# A helical minibinder against a Paenibacillus LytTR regulator

The starting design is an 89-residue helical minibinder that rests its third and fourth helices against a LytTR family transcriptional regulator from Paenibacillus, possibly one domain of it. All structures and changes in binding here are predictions, not measurements.

Target: MSISVYCVRMDPVDNQVVCKNLDILNEVLFMGVTSRPVKKGVKAQYPPGIPMFVTAEATYFQLHSVESYQRMLLPHGFDLFHSSYLVNVPLVDRIEIGRYGNDAYFKGGGSIHVPVSRPKTEEYRQSCY

Starting binder: SEELERFREELIRFVRRLAKRSNPEAREFYRELIEIVRKYPLNSSKFLEEIFILLFKNVEKIGENNEDFEDLLARLRRVMREVEEEEKQ

Structure prediction before any mutation:
């Protein structure tokens, strides 16, 4: 089964929109949501509260609710590694244990990572360093 | 089609209410949003593209912890869901 979602990304150089039917199960490392900056003076990069699909090549956006995508994707190998990060588990490369928290890295994802909650770190012990 | 025009009219009324209670800087954002809603079919890819262009152009105005923006997102999501359901029929 494949799940295709019409998404947009912004070209960072000229702010042009590129649209794509994104193959979620094969391309998306994780789904998150854009956040508000917590620090004064830090400029927001994205409008807050927008679902984002992070791939190895780019971040794509949609307007539908995060809860809807969670319900759709959880049965298909996605899992919440943190309250804000729905992770495509088959694409996880490793979980690194650190002094200040644990992070999941992805096959082909370079430096892309997401935080992993303590219960999820234990659940996926076999992938931990 | 008749349902889609009803959704459009309801969305325009909602956005006008937000504009009316907003500061002058935000009113331009809402005015541009209304233009997009009027110009493009709600079920078109162009509508979605233009909405994102507008949102990303106005990040600073939006990112100032605006309850109105949260209300707008909720309404846009509802409209998108209603349009999808209408097309299934």
């Amino acid at each position: 089964m494949s799940i295709s979602v019409y998404c947009v990304r912004m070209d960072p150089v000229d702010n042009q929109v590129v649209c794509k039917n994104l193959d979620i199960l094969n391309e998306v490392l994780f789904m998150g949501v854009t956040s508000r900056p917590v620090k004064k003076g830090v400029k927001a990069q994205y409008p807050p509260g927008i679902p984002m699909f992070v791939t190895a090549e780019a971040t794509y956006f949609q307007l539908h609710s995060v809860e809807s995508y969670q319900r759709m994707l959880l049965p298909h190998g996605f899992d919440l590694f943190h309250s804000s990060y729905l992770v495509n588990v088959p694409l996880v490369d490793r979980i690194e244990i650190g002094r200040y928290g644990n992070d999941a890295y992805f096959k082909g994802g370079g430096s892309i990572h997401v935080p992993v909650s303590r219960p999820k770190t234990e659940e996926y012990r076999q992938s931990c360093y | 089609s008749e349902e889609l025009e009803r959704f459009r009219e309801e969305l325009i009324r909602f956005v006008r209410r937000l504009a009316k209670r907003s500061n002058p800087e935000a009113r331009e954002f809402y005015r541009e949003l209304i233009e997009i809603v009027r110009k493009y079919p709600l079920n078109s890819s162009k509508f979605l593209e233009e909405i994102f262009i507008l949102l990303f152009k106005n990040v600073e105005k939006i990112g100032e912890n605006n309850e109105d923006f949260e209300d707008l997102l909720a309404r846009l999501r509802r409209v998108m869901r209603e349009v999808e359901e209408e097309e299934k029929q």

On helix 3, Phe52 and Phe56 cover a hydrophobic patch that includes the target's Val8, Met10, Ile50 and Phe61, while Val59 meets its Tyr46–Pro47 loop. On helix 4, Glu70 forms a salt bridge with target Arg36, Arg77 hydrogen-bonds to the target backbone, and Glu84 to target His64. Every substitution below is in the binder.

## Helix 3 and the target's Tyr46–Pro47 loop

Trial 1 puts leucine in place of Phe56, tyrosine in place of Val59 and alanine in place of Glu60. It ranks better and becomes the running best. Leu56 keeps target Met10, Pro47 and Phe61 but releases Tyr46, while Tyr59 offers a broader surface to the loop valine touched. Ala60 trades a salt bridge to target Lys43 for contact with Gln45. The pose shifts, bringing binder Glu64 against that loop, so credit cannot be divided.

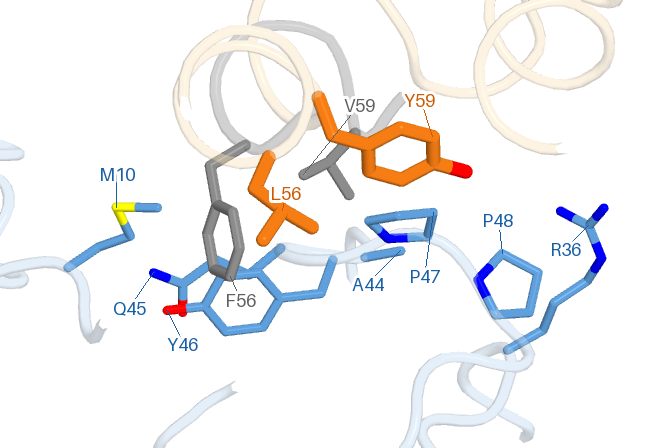
Leu56 and Tyr59 near target Met10, Tyr46 and Pro47, with old side chains gray, new ones orange and target residues blue. Only one of the repeated predictions is pictured each time, with dashes for its possible hydrogen bonds; a bond that most other predictions lack is treated as absent in the text.

Trial 2, with glutamine in place of Glu49 and isoleucine in place of Leu56, ranks worse. Position 49 loses a hydrogen bond to target His64. Ile56 touches target Tyr46 and Pro47 but leaves Met10 and Phe61, perhaps because branching near the backbone limits its reach.

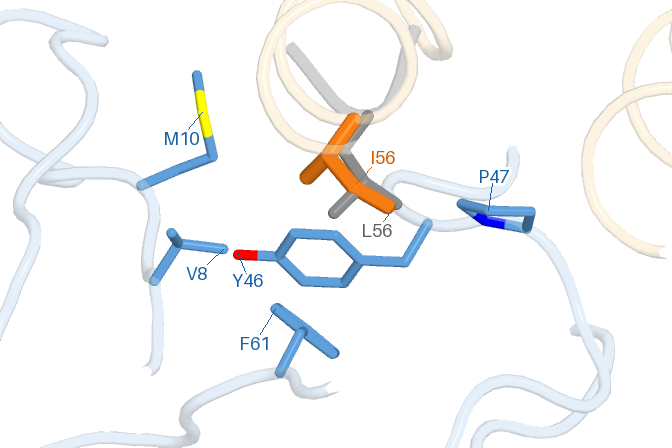
Isoleucine in place of Leu56, with target Met10, Tyr46, Pro47 and Phe61.

## The faces of helices 3 and 4

Trial 3 combines tyrosine in place of Leu56, alanine in place of Arg77 and phenylalanine in place of Arg81. The calculation strongly disfavors it and finds no reliable arrangement. Alanine cannot supply arginine's hydrogen bond to the backbone of target Gly49, and tyrosine may crowd leucine's site; either could matter.

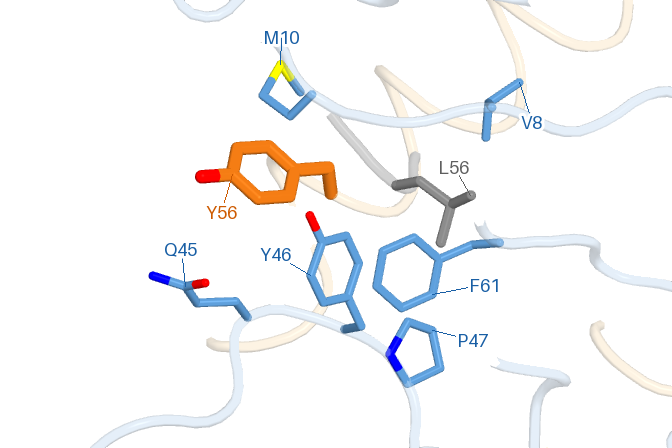
Tyrosine in place of Leu56, with target Met10, Pro47 and Phe61.

With leucine in place of Glu70 and isoleucine in place of Arg77, trial 4 ranks far worse, its placement uncertain. These hydrocarbon side chains can make neither the salt bridge to target Arg36 nor the hydrogen bond to Gly49, which suggests that helix 4 benefits from polar partners here.

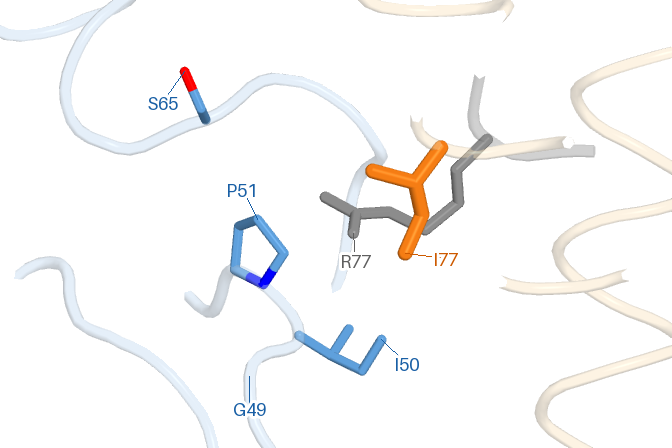
Isoleucine in place of Arg77, with target Gly49, Ile50 and Pro51.

Trial 5 has tyrosine in place of Leu56 and threonine in place of Lys57. It ranks far worse, without a dependable pose. Lys57 bonds to target Asn15 through its backbone, which threonine retains, so suspicion falls more on the bulky, hydroxyl-bearing tyrosine.

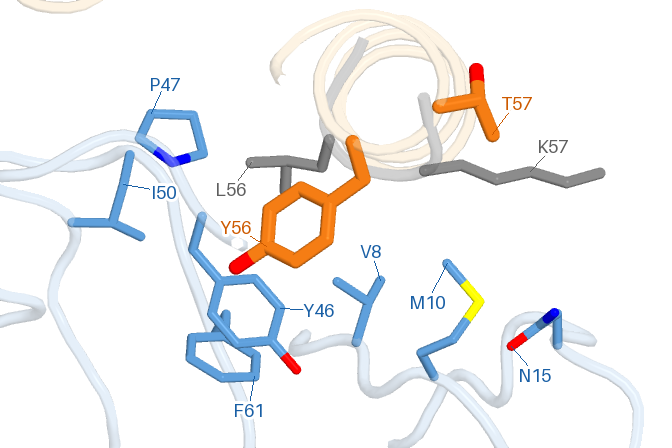
Tyr56 and Thr57, with target Met10, Asn15 and Phe61.

Phenylalanine in place of both Lys61 and Leu73, in trial 6, is heavily disfavored, and the docking becomes uncertain. Lys61 only grazes target Asn15, but Leu73 fits against target Pro47 and Ile50, where a rigid ring may lack room.

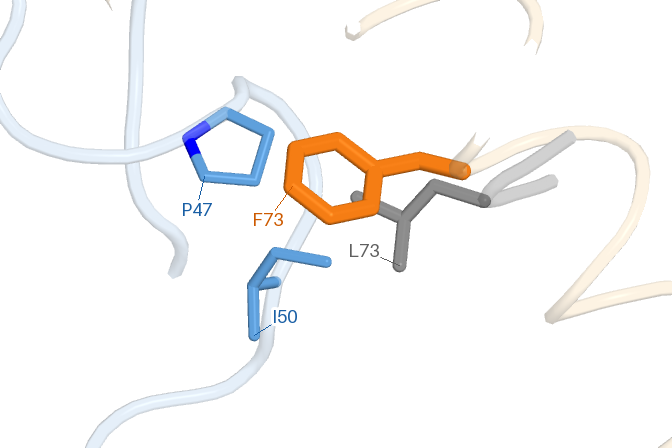
Phenylalanine in place of Leu73, overlaid on the earlier pose beside target Pro47 and Ile50.

Trial 7 takes methionine in place of Leu56 and tyrosine in place of Lys61, and ranks far worse. No trustworthy complex emerges. Methionine is hydrophobic too, but more flexible, and may fill the site less snugly. An aromatic residue at 61 is an equally open suspect.

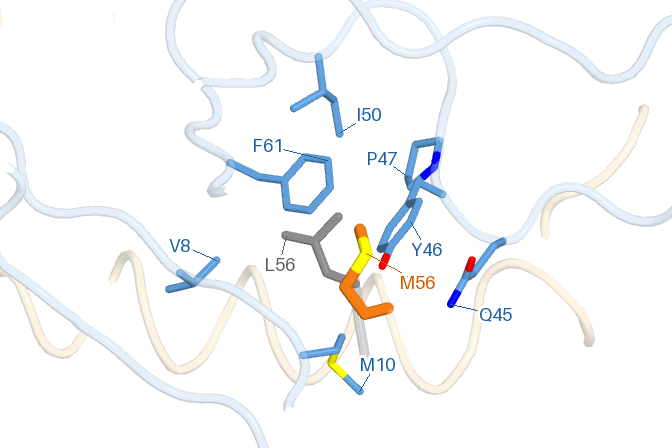
Methionine in place of Leu56, with target Met10, Pro47, Ile50 and Phe61.

## The rim and the positions behind it

In trial 8, isoleucine in place of Val15 and glutamine in place of Glu49 are favored by the calculation, and both carry forward. Position 15 stays clear of the target, Gln49 exchanges the bond to target His64 for a glancing contact with Leu63, and binder Leu56 loses target Met10. The contacts do not explain the gain, though it makes Ile56 the likelier problem in trial 2.

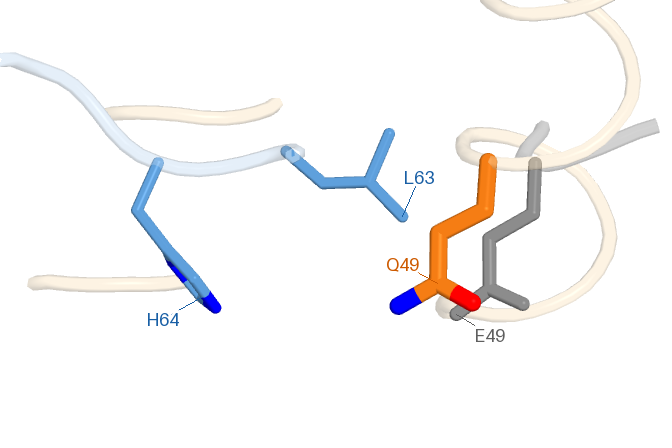
Glutamine in place of Glu49, with target Leu63 and His64.

Trial 9 brings alanine in place of Leu54, glutamine in place of Asn66 and alanine in place of Lys88. The ranking is essentially unchanged, and the running best stays. None of these positions steadily touches the target, before or after.

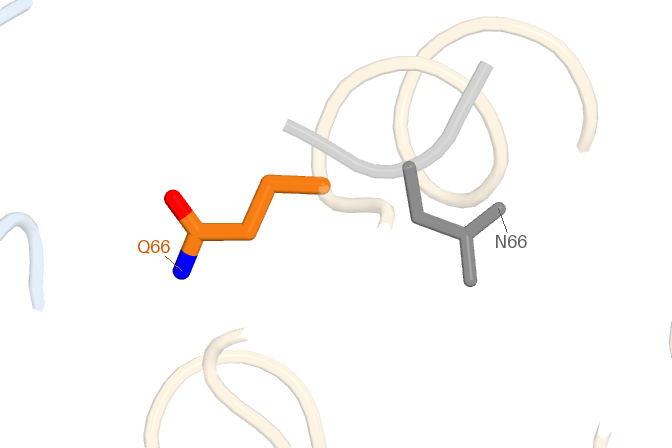
Glutamine in place of Asn66, with no target residue close enough to draw.

Arginine in place of Leu48 and phenylalanine in place of Asn65 make trial 10 rank far worse. The pose becomes unreliable, although neither original residue has a lasting target contact to lose, so the cause is unclear.

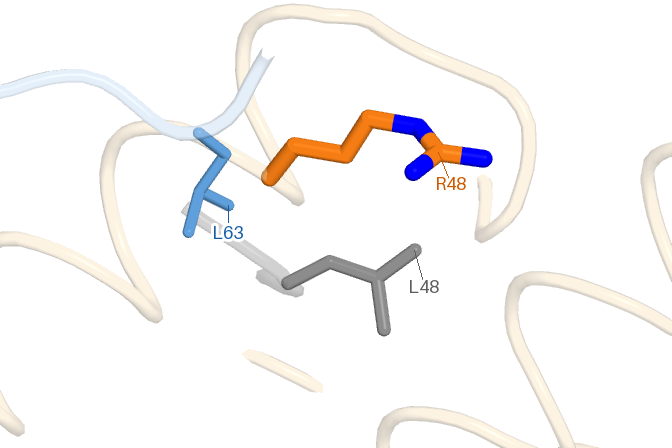
Arginine in place of Leu48, with target Leu63.

Trial 11, with histidine in place of Arg77 and glutamine in place of Glu84, is strongly disfavored. The shorter histidine touches target Pro51 instead of reaching Gly49 and Ile50. Gln84 stays against target His64 but hydrogen-bonds to the Ser65 backbone instead. Helix 3 also loses its contacts with target Asn15 and Gln45, suggesting that the disturbance spreads.

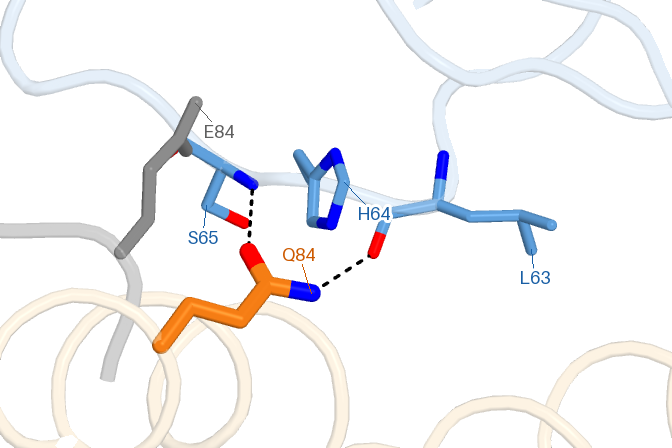
Glutamine in place of Glu84 near target Leu63, His64 and Ser65, with the old binder overlaid on the new pose.

Trial 12 uses asparagine in place of Glu9 and valine in place of Leu18, and ranks worse. Both lie on helix 1, away from the target. Binder Phe52 gains contacts while Lys57 and Arg77 lose some; a less stable helix 1 is one possible explanation.

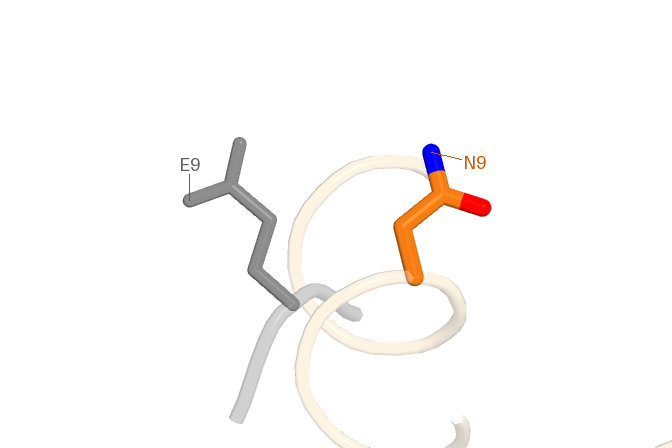
Asparagine in place of Glu9, with the old binder overlaid on the new pose and no target residue nearby.

## The hydrophobic patch and the loop after helix 3

With valine in place of Glu64 and lysine in place of Leu73, trial 13 ranks far worse and has no settled pose. Valine cannot make glutamate's hydrogen bond to the backbone of target Ala44, and lysine brings charge where leucine covered target Pro47, probably a poor exchange.

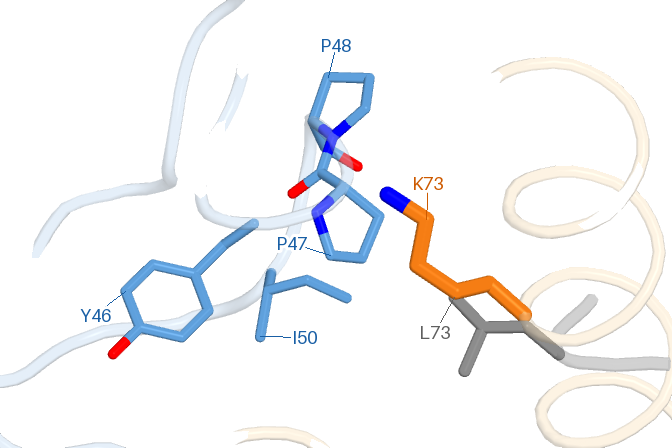
Lysine in place of Leu73, overlaid on the earlier pose beside target Pro47 and Ile50.

Trial 14 places proline in place of Phe52 and isoleucine in place of Lys57. The calculation disfavors it heavily, leaving the binding mode unresolved. Proline removes the ring lying on target Ile50 and Leu63 and probably distorts helix 3. Any cost of losing lysine's contact with target Met10 cannot be separated.

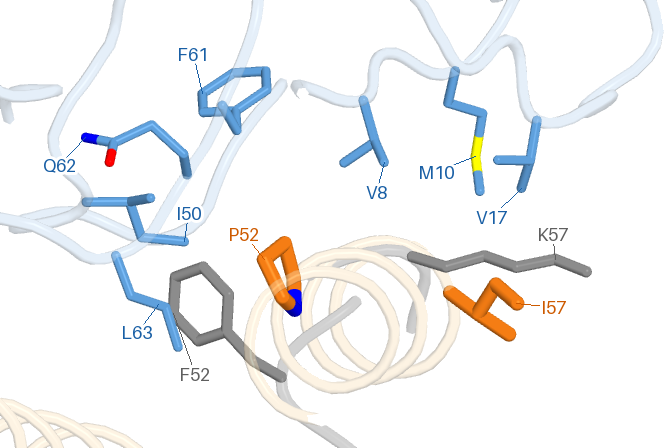
Pro52 and Ile57, with target Met10, Ile50, Phe61 and Leu63.

Threonine in place of Leu56 and glycine in place of Ala60 leave trial 15 ranked far worse, with no credible placement. Threonine is likely too short and polar to cover target Pro47 and Phe61. Glycine removes the methyl group against target Gln45 and may loosen the helix.

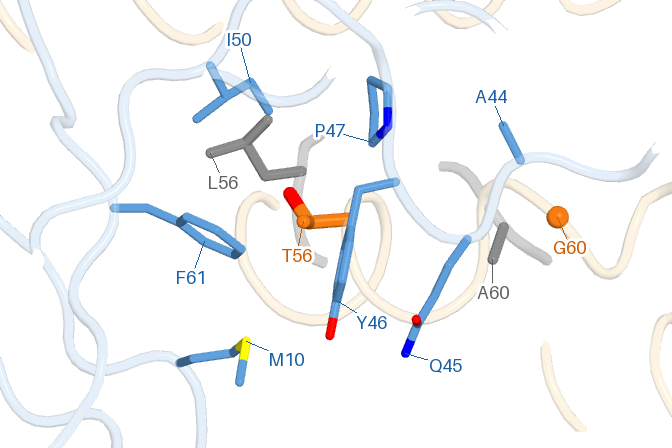
Thr56 and Gly60, with target Gln45, Pro47 and Phe61.

Trial 16, with valine in place of Ile12 and phenylalanine in place of Asn65, ranks better and becomes the running best. Neither residue steadily touches the target, so the effect seems indirect. Binder Phe52 gains target Phe61 and Gln62, and Tyr59 gains Gln45, while binder Glu64 leaves the target loop. Phe65 alone therefore does not account for trial 10.

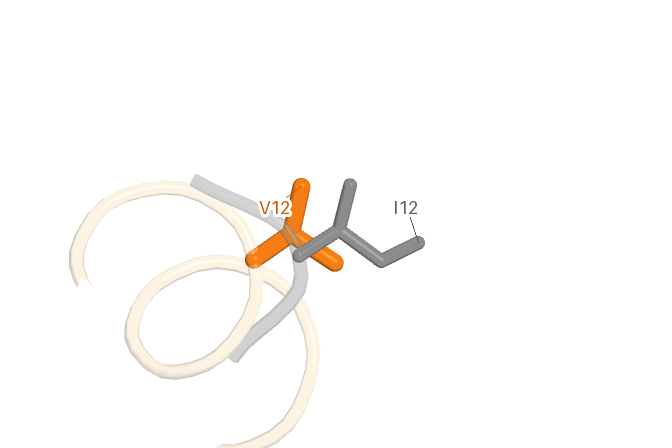
Valine in place of Ile12, with no target residue close enough to draw.

In trial 17, arginine in place of Leu48 and glutamine in place of Asn66 rank far worse. Arg48 merely brushes target Leu63, as leucine did, and Gln66 grazes Ala44. Binder Glu84 loses its hydrogen bonds to target Ser65, though the local contacts hardly explain so large a drop.

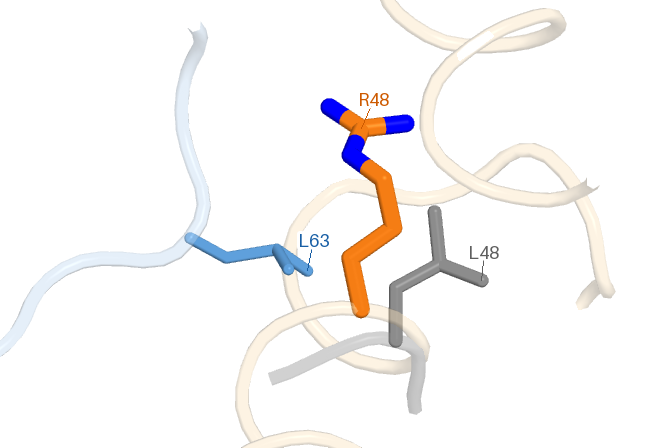
Arginine in place of Leu48, beside target Leu63.

Trial 18 pairs arginine in place of Leu48 with leucine in place of Ile62. The calculation favors it, and both are kept. Arg48 still only skims target Leu63, and Leu62 has no steady target contact. A hydrogen bond to target His64 passes from binder Glu84 to Glu87. Given trials 10 and 17, arginine's effect appears to depend on the accompanying substitutions.

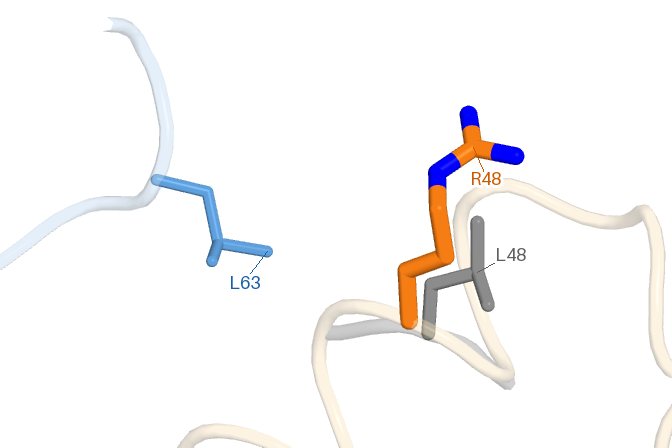
Arginine in place of Leu48, near target Leu63.

## What this target wants

The best design, from trial 18, ranks far better than the start and has a confidently predicted interface. It carries Val12, Ile15, Arg48, Gln49, Leu56, Tyr59, Ala60, Leu62 and Phe65.

Final binder: SEELERFREELVRFIRRLAKRSNPEAREFYRELIEIVRKYPLNSSKFRQEIFILLLKNYAKLGEFNEDFEDLLARLRRVMREVEEEEKQ

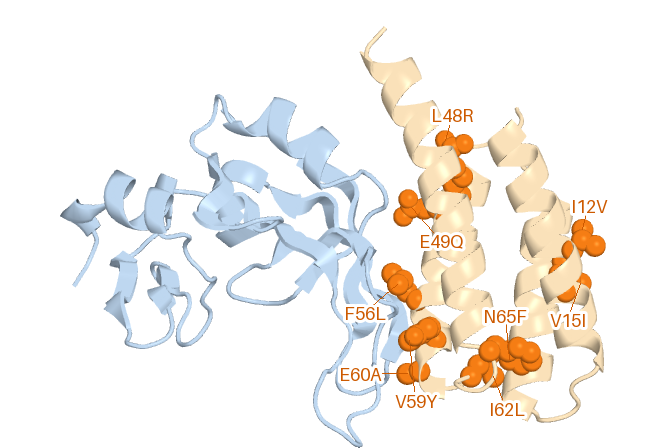
The final complex, with the target pale blue, the binder pale orange and side chains that differ from the start as orange spheres.

The predictions favor a hydrophobic center: an aromatic Phe52 over target Ile50, Phe61 and Leu63, a medium-sized Leu56 against Met10, Pro47 and Phe61, and Leu73 against Pro47 and Ile50. Binder Ile53 and Met80 extend this surface, while a broad Tyr59 beside a small Ala60 suits the target's Ala44–Pro47 stretch.

At the edges they favor acidic side chains, with binder Glu70 facing target Arg36, and Glu84 and Glu87 facing Ser65 and His64. Arg77 seems worth keeping: every variant replacing it ranks far worse, although it is not among the final contacts.

They disfavor variants that replace Leu56, put a ring or charge at 73, add an aromatic residue at 61, or bring proline or glycine into helix 3. Since substitutions always come in groups, these preferences remain inferences, and even positions off the interface need judging in combination.